User: A glutamate sits on a strand of the DUF721 domain-containing protein from a Solirubrobacterales bacterium, and a 92-residue minibinder is modelled against it.

The target is MRDGRGRSPSPKRLGQALEDFRGEISPATPLAAVQTVWDEVVGERIAQVTDVVDEREGVVTVECVGAAWAQELEMMAPRIAARLRERLGSEGPAEIRFRTARD

The starting binder is HPLSADELGERLLRIARHLARTGRVSEEDLREIRRLIDEARPFAEAAGRRGRFKRRRLRRAFERLAEDRRRARDEGRVDARQIVHFFKVVAQ

Modelled complex:
Amino acid sequence: MRDGRGRSPSPKRLGQALEDFRGEISPATPLAAVQTVWDEVVGERIAQVTDVVDEREGVVTVECVGAAWAQELEMMAPRIAARLRERLGSEGPAEIRFRTARD
Amino acid sequence: HPLSADELGERLLRIARHLARTGRVSEEDLREIRRLIDEARPFAEAAGRRGRFKRRRLRRAFERLAEDRRRARDEGRVDARQIVHFFKVVAQ
């Protein structure tokens, strides 16, 4: 287990919570958290044809290069979401939705 | 003389590595990245739907980086995760 935190208790109760969320202890947003691990979870081939574009209230939206990919990945969405929750804990998505990217 | 697709890619990678090393994005960096993405358009069009999708992914990552820079304008500092994401999109 990596221990990157220092032992600096007092100053981090108020303003430092925002700094912790920005870079050293946890991702800045749920969207950023998913983006960080996406290629490891889905593999390089799928990563190259997808783009994680939005998160809203636990629903992550992923654009796909074409409709066939969007259909196939939608069938795998529960398994992909479970893998993301496994890696990200509370910042993992409740649901993933796939759509075809606009031309 | 115009850049080849390989030269565009290598310039983008060089910039992305510099950003990852420094954690900062200057206005000059943003202008150069924007120019390179614009110059990539004919190569993206020639590669069809996949090429256009890849360029769109890159432009979206760039716009997020630029937005971060704008919010932190006094120091040019950006979230390291946005830099890493931009670098990964460039490298793919």

What surrounds that glutamate?

Reply: It is the target's Glu63, which lies near acidic Asp51 and nonpolar Val49 and Val65. The binder's third helix covers this region, while its fourth reaches the target's helices. Every structure and outcome here is computed, and nothing is measured. Each step mutates the template, meaning the best binder so far.

User: Binder Arg81 touches target Arg22, Pro27, Ala28 and the Ser26 backbone; binder Lys88 hydrogen-bonds to the Thr36 backbone. With leucine in place of Arg81 and glutamine in place of Lys88, should we expect improvement?

Reply: No, expect a decline. The binder shifts, Leu81 meets target Ile25, Pro27, Ala32 and Thr36, and Gln88 only grazes Leu18 and Arg22. The lost hydrogen bonds may matter, but either mutation could be responsible.

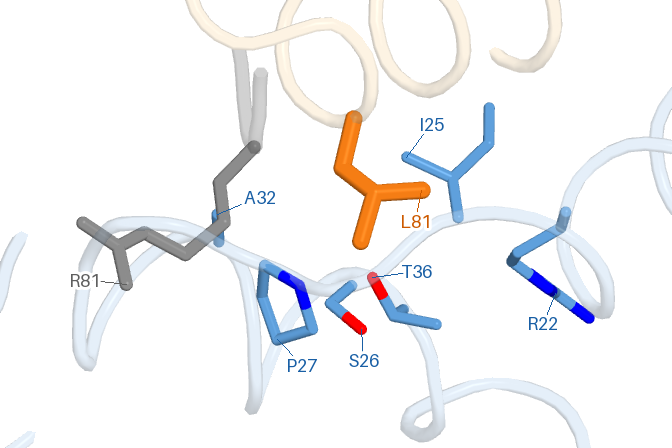
Leucine in place of Arg81 near Ile25, Pro27 and Thr36, with the old side chain gray, the new orange and target residues blue. Dashes in these pictures mark polar contacts in a single prediction; some don't hold up in repeat predictions, and the text doesn't count them.

User: Binder Arg49 bonds to target Asp103 and the Val65 backbone, while Phe53 nestles among Val49, Thr50, Glu63, Cys64, Val65 and Ala101. Is tryptophan in place of Arg49, with leucine in place of Phe53, harmful or helpful?

Reply: Very harmful, by prediction. No reliable binding arrangement emerges. A salt bridge and a broad aromatic contact plausibly disappear together.

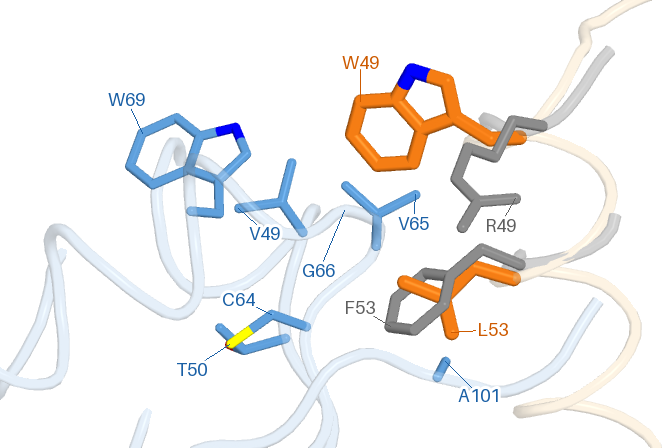
Tryptophan in place of Arg49 and leucine in place of Phe53, overlaid on the earlier pose near target Val49 and Val65.

User: Binder Arg56 pairs with target Glu63 and the Arg102 backbone. So if I introduce tyrosine in place of Arg56, does binding go down?

Reply: Yes, predicted binding drops. Tyrosine hydrogen-bonds to Glu63 and touches Ala101, but binder Arg60 also loses its Glu63 salt bridge. A neutral ring probably suits this acid less well.

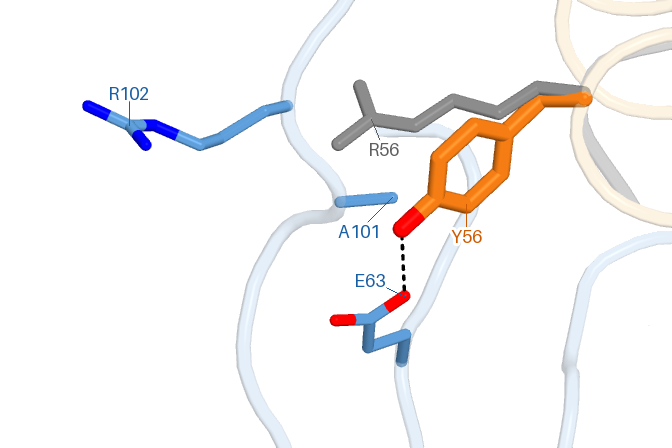
Tyrosine in place of Arg56, with target Glu63, Ala101 and Arg102.

User: Binder Lys54 has no consistent target partner. With leucine in place of Lys54, should we expect improvement?

Reply: Yes, improvement is expected, and this becomes the template. Leucine merely brushes target Gln48, but the binder shifts. Its Arg81 gives up Ser26 and gains Ala33 and a Glu91 salt bridge, while Lys88 reaches Asp39. The benefit may therefore be indirect.

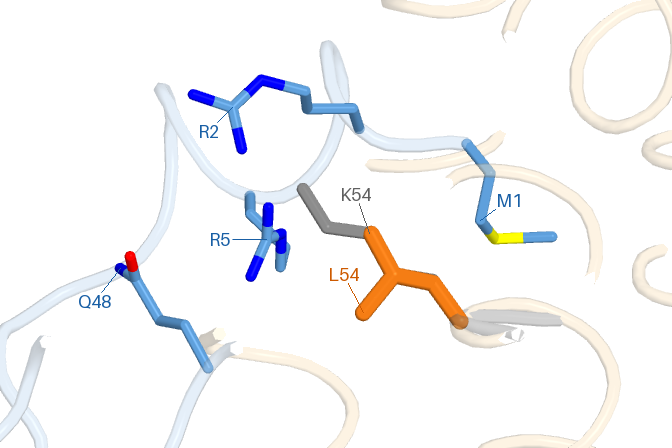
Leucine in place of Lys54, with target Gln48, Met1, Arg2 and Arg5.

User: Binder Arg81 now touches target Ala28, Ala32 and Ala33 besides Glu91. Is histidine in place of Arg81 harmful or helpful?

Reply: Neither; the prediction is roughly neutral, so the template stays. In a shifted pose, histidine rests against Ser26, Pro27 and Thr36, suggesting that the Glu91 bridge is replaceable.

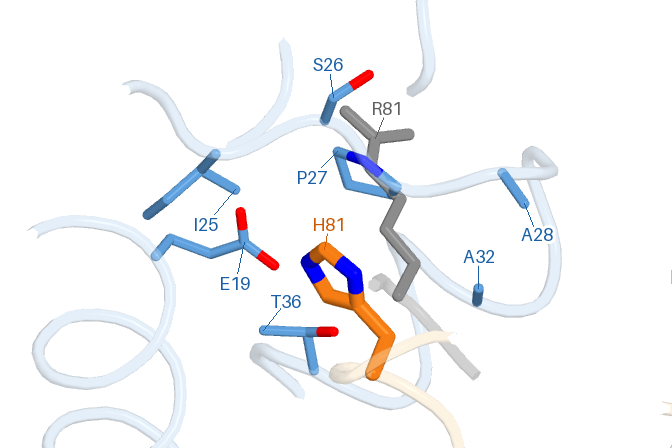
Histidine in place of Arg81, with target Ser26, Pro27 and Thr36.

User: Binder Arg57 lies against target Asp51 and hydrogen-bonds to the Ala47 and Thr50 backbones. With alanine in place of Arg57, does binding go down?

Reply: Yes, it is predicted to fall. Alanine still touches Asp51, but its methyl group cannot supply those hydrogen bonds, a likely cause. The binder moves, and its Arg81 loses Glu91.

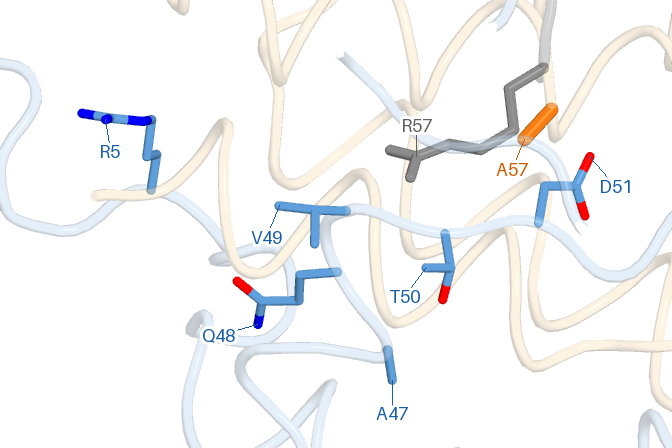
Alanine in place of Arg57, with target Ala47, Thr50 and Asp51.

User: Binder Arg55 leans on target Met1. Should we expect phenylalanine in place of Arg55 to improve things?

Reply: No, expect a decline. The ring finds no lasting partner, and binder Lys88 loses its salt bridge to target Asp39, which may contribute.

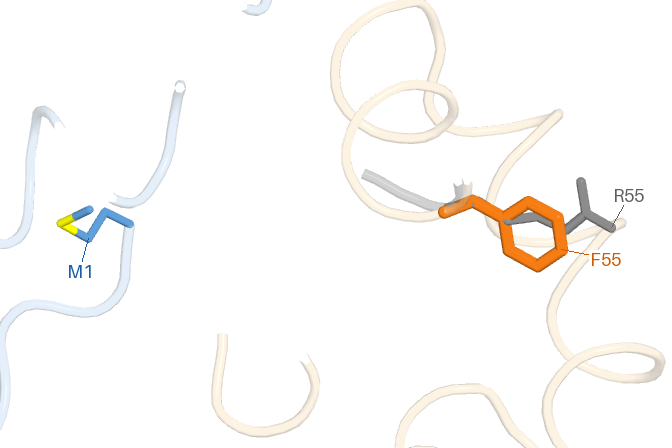
Phenylalanine in place of Arg55, with target Met1.

User: Binder Glu10 pairs with target Arg7, and Phe87 touches Leu14. Is tyrosine in place of Glu10, with leucine in place of Phe87, harmful or helpful?

Reply: Strongly harmful in the model. Tyr10 has no stable partner, Leu87 moves to target Leu18, and the pose changes. Either the lost charge pair or the smaller nonpolar side chain could explain it.

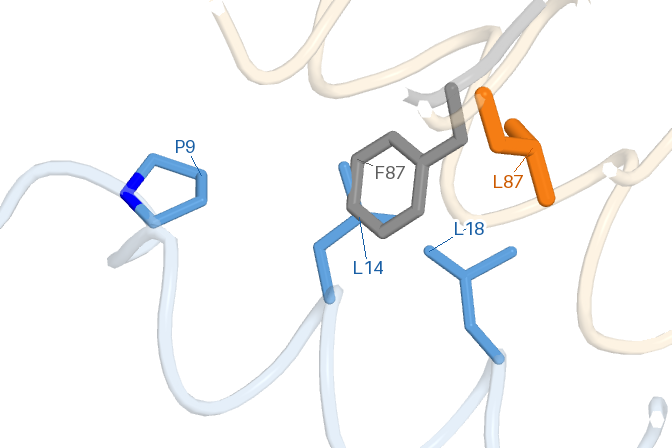
Leucine in place of Phe87, with target Pro9, Leu14 and Leu18.

User: Back to binder Arg55, beside target Met1. With alanine in place of Arg55, does binding go down?

Reply: Yes, predicted binding drops sharply. As with phenylalanine, the Met1 contact and binder Lys88's bridge to Asp39 vanish, and here the binder also shifts. Arginine may help position the helix, though its modest contact hardly explains such a loss.

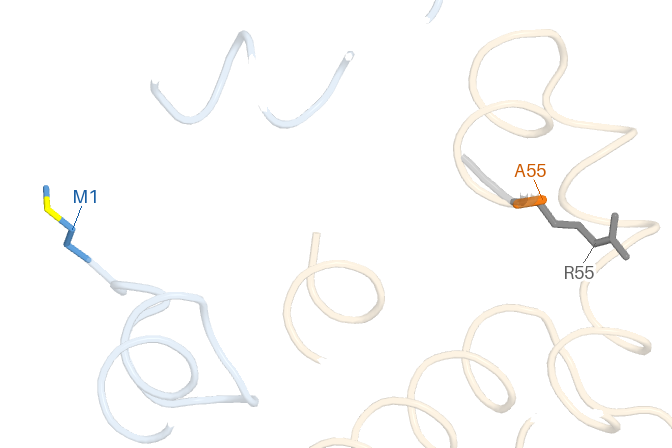
Alanine in place of Arg55, with target Met1.

User: Binder Arg49 hydrogen-bonds to the target's Val65 backbone. With glutamate in place of Arg49, should we expect improvement?

Reply: No, expect a large decline. Glutamate touches Val65 without that bond, and the pose changes. It cannot donate to a backbone carbonyl, and nearby target Asp103 probably repels it.

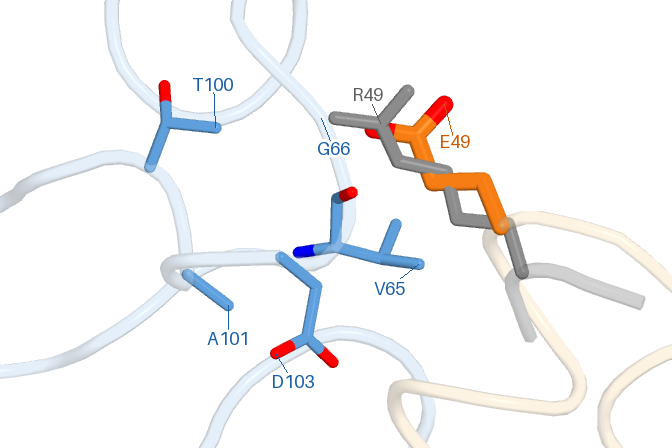
Glutamate in place of Arg49, with target Val65 and Asp103.

User: Binder Phe53 fills the patch around target Val49 and Val65, and Arg57 holds the Ala47 and Thr50 backbones. Is arginine in place of Phe53, with lysine in place of Arg57, harmful or helpful?

Reply: The prediction is severely harmful, with no trustworthy pose. Burying charge in that patch is probably costly, although lysine's more limited hydrogen bonding could also contribute.

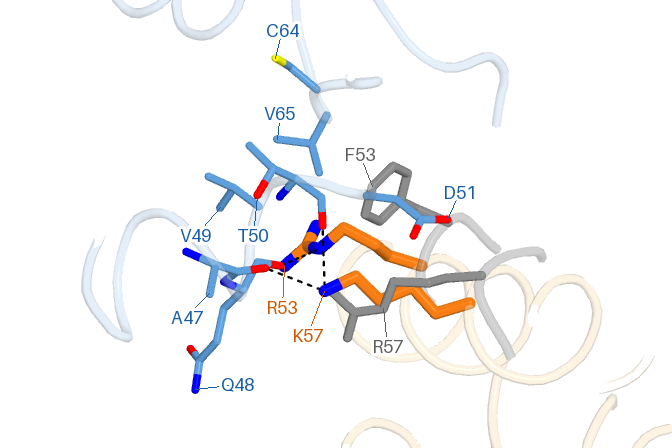
Arginine in place of Phe53 and lysine in place of Arg57, with target Val49, Thr50 and Val65.

User: Binder Phe53 covers that same patch, and Val84 touches target Leu18 and Thr36. With lysine in place of Phe53 and tryptophan in place of Val84, does binding go down?

Reply: Yes, a steep fall is predicted, and the binder finds no convincing placement. Lysine may fit the nonpolar patch poorly, or tryptophan may crowd the target's helices.

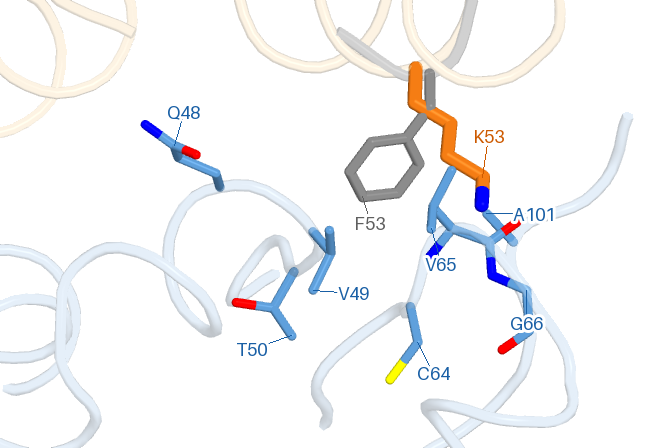
Lysine in place of Phe53, overlaid on the earlier pose near target Val49, Cys64 and Val65.

User: Binder His85 rests against target Gln35. Should we expect tryptophan in place of His85 to improve things?

Reply: Yes, improvement is expected, and it joins Leu54 in the template. Tryptophan keeps the Gln35 contact, perhaps covering it more fully with its larger ring. Binder Arg49 also regains its Asp103 salt bridge.

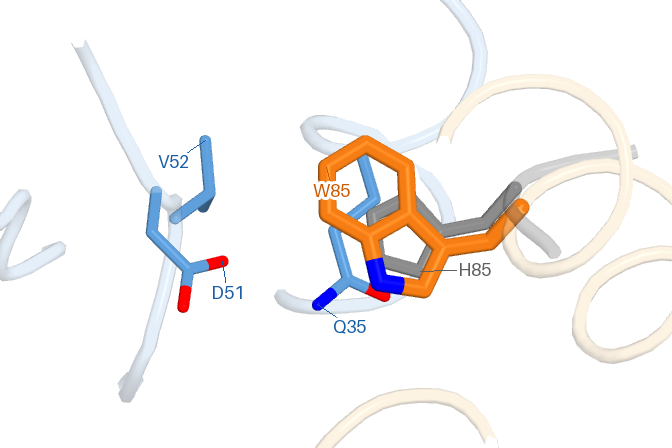
Tryptophan in place of His85, with target Gln35, Asp51 and Val52.

User: Binder Ala80 has no regular partner, and Gln92 touches target Ala47. Is proline in place of Ala80, with phenylalanine in place of Gln92, harmful or helpful?

Reply: Helpful, by prediction, and both enter the template. Pro80 meets target Phe21 and Ile25, while Phe92 spans Asp39 and Ala47. Added packing at both ends of the fourth helix is a plausible reason, but the two contributions cannot be separated.

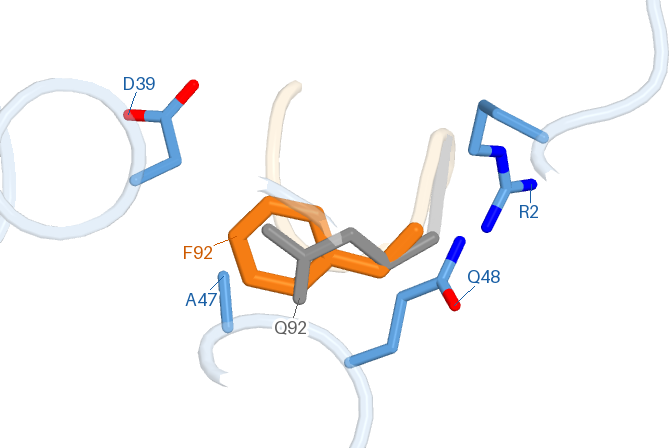
Phenylalanine in place of Gln92, with target Asp39 and Ala47.

User: Binder Arg60 bridges target Asp51 and Glu63 and touches Val53. With tyrosine in place of Arg60, does binding go down?

Reply: Yes, predicted binding falls heavily, leaving no dependable pose. This lone mutation suggests that the neighboring acids need a positive partner.

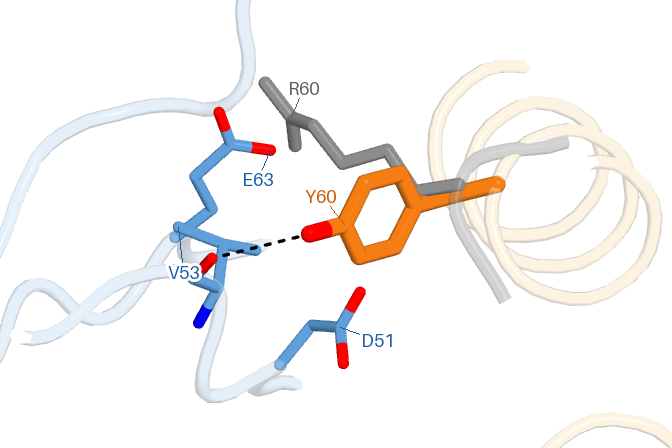
Tyrosine in place of Arg60, with target Asp51, Val53 and Glu63.

User: Binder Arg49 and Arg52 both pair with target Asp103, and Arg49 also bonds to the Val65 and Ala101 backbones. With lysine in place of Arg49 and tyrosine in place of Arg52, should we expect improvement?

Reply: No, expect a major decline. Lys49 only skims Val65, and Tyr52 touches Asp103 without a salt bridge. Dismantling this polar network probably matters, though neither mutation can be singled out.

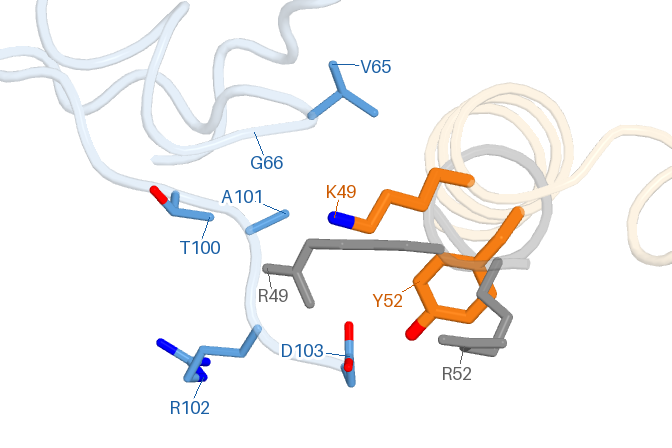
Lysine in place of Arg49 and tyrosine in place of Arg52, with target Val65, Ala101 and Asp103.

User: Binder Phe53 occupies its usual patch, and Arg56 bonds to the target's Arg102 backbone. Is leucine in place of Phe53, with glycine in place of Arg56, harmful or helpful?

Reply: Very harmful in the prediction, with no credible complex. Leucine may underfill the patch, while glycine removes a hydrogen-bonding side chain and may loosen the helix.

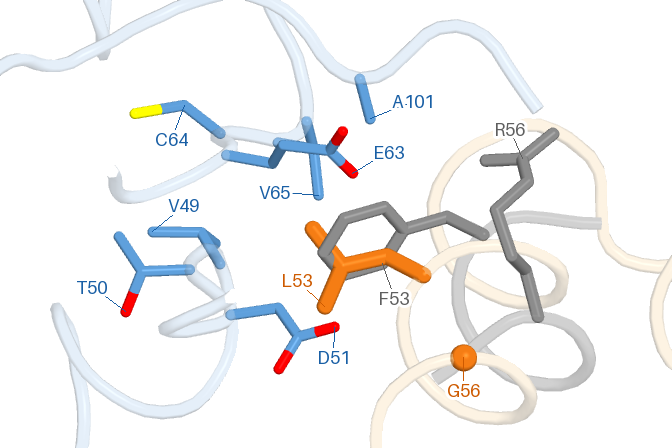
Leucine in place of Phe53 and glycine in place of Arg56, with target Val49, Glu63 and Val65.

User: Which design comes out best?

Reply: The template carrying Leu54, Pro80, Trp85 and Phe92 is predicted to be far better than the start, with a confidently modelled interface.

Its sequence is HPLSADELGERLLRIARHLARTGRVSEEDLREIRRLIDEARPFAEAAGRRGRFLRRRLRRAFERLAEDRRRARDEGRVDPRQIVWFFKVVAF

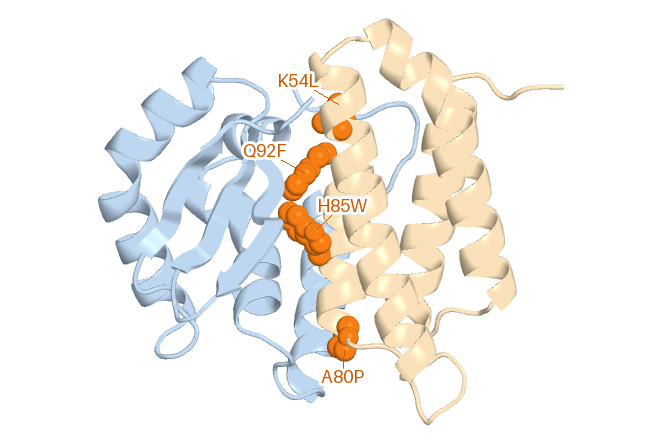
The final complex, with the target pale blue, the binder pale orange and the changed side chains as orange spheres.

User: What does this target want from a binder?

Reply: The predictions favor arginines along the binder's third helix, able to reach target acids and backbone carbonyls. Arg60 serves Asp51 and Glu63, Arg49 and Arg52 share Asp103, and Arg56 and Arg57 bond to backbone. Among them, Phe53 covers the patch around target Val49 and Val65. Every variant replacing it fares far worse, though always alongside another mutation.

They also favor leucine at binder position 54, tryptophan at 85 against target Gln35, and Pro80 with Phe92 for extra packing. Position 81 tolerates histidine. The changes to avoid are an acid at 49, tyrosine at 56 or 60, alanine at 57, and loss of Arg55, whose role remains unclear.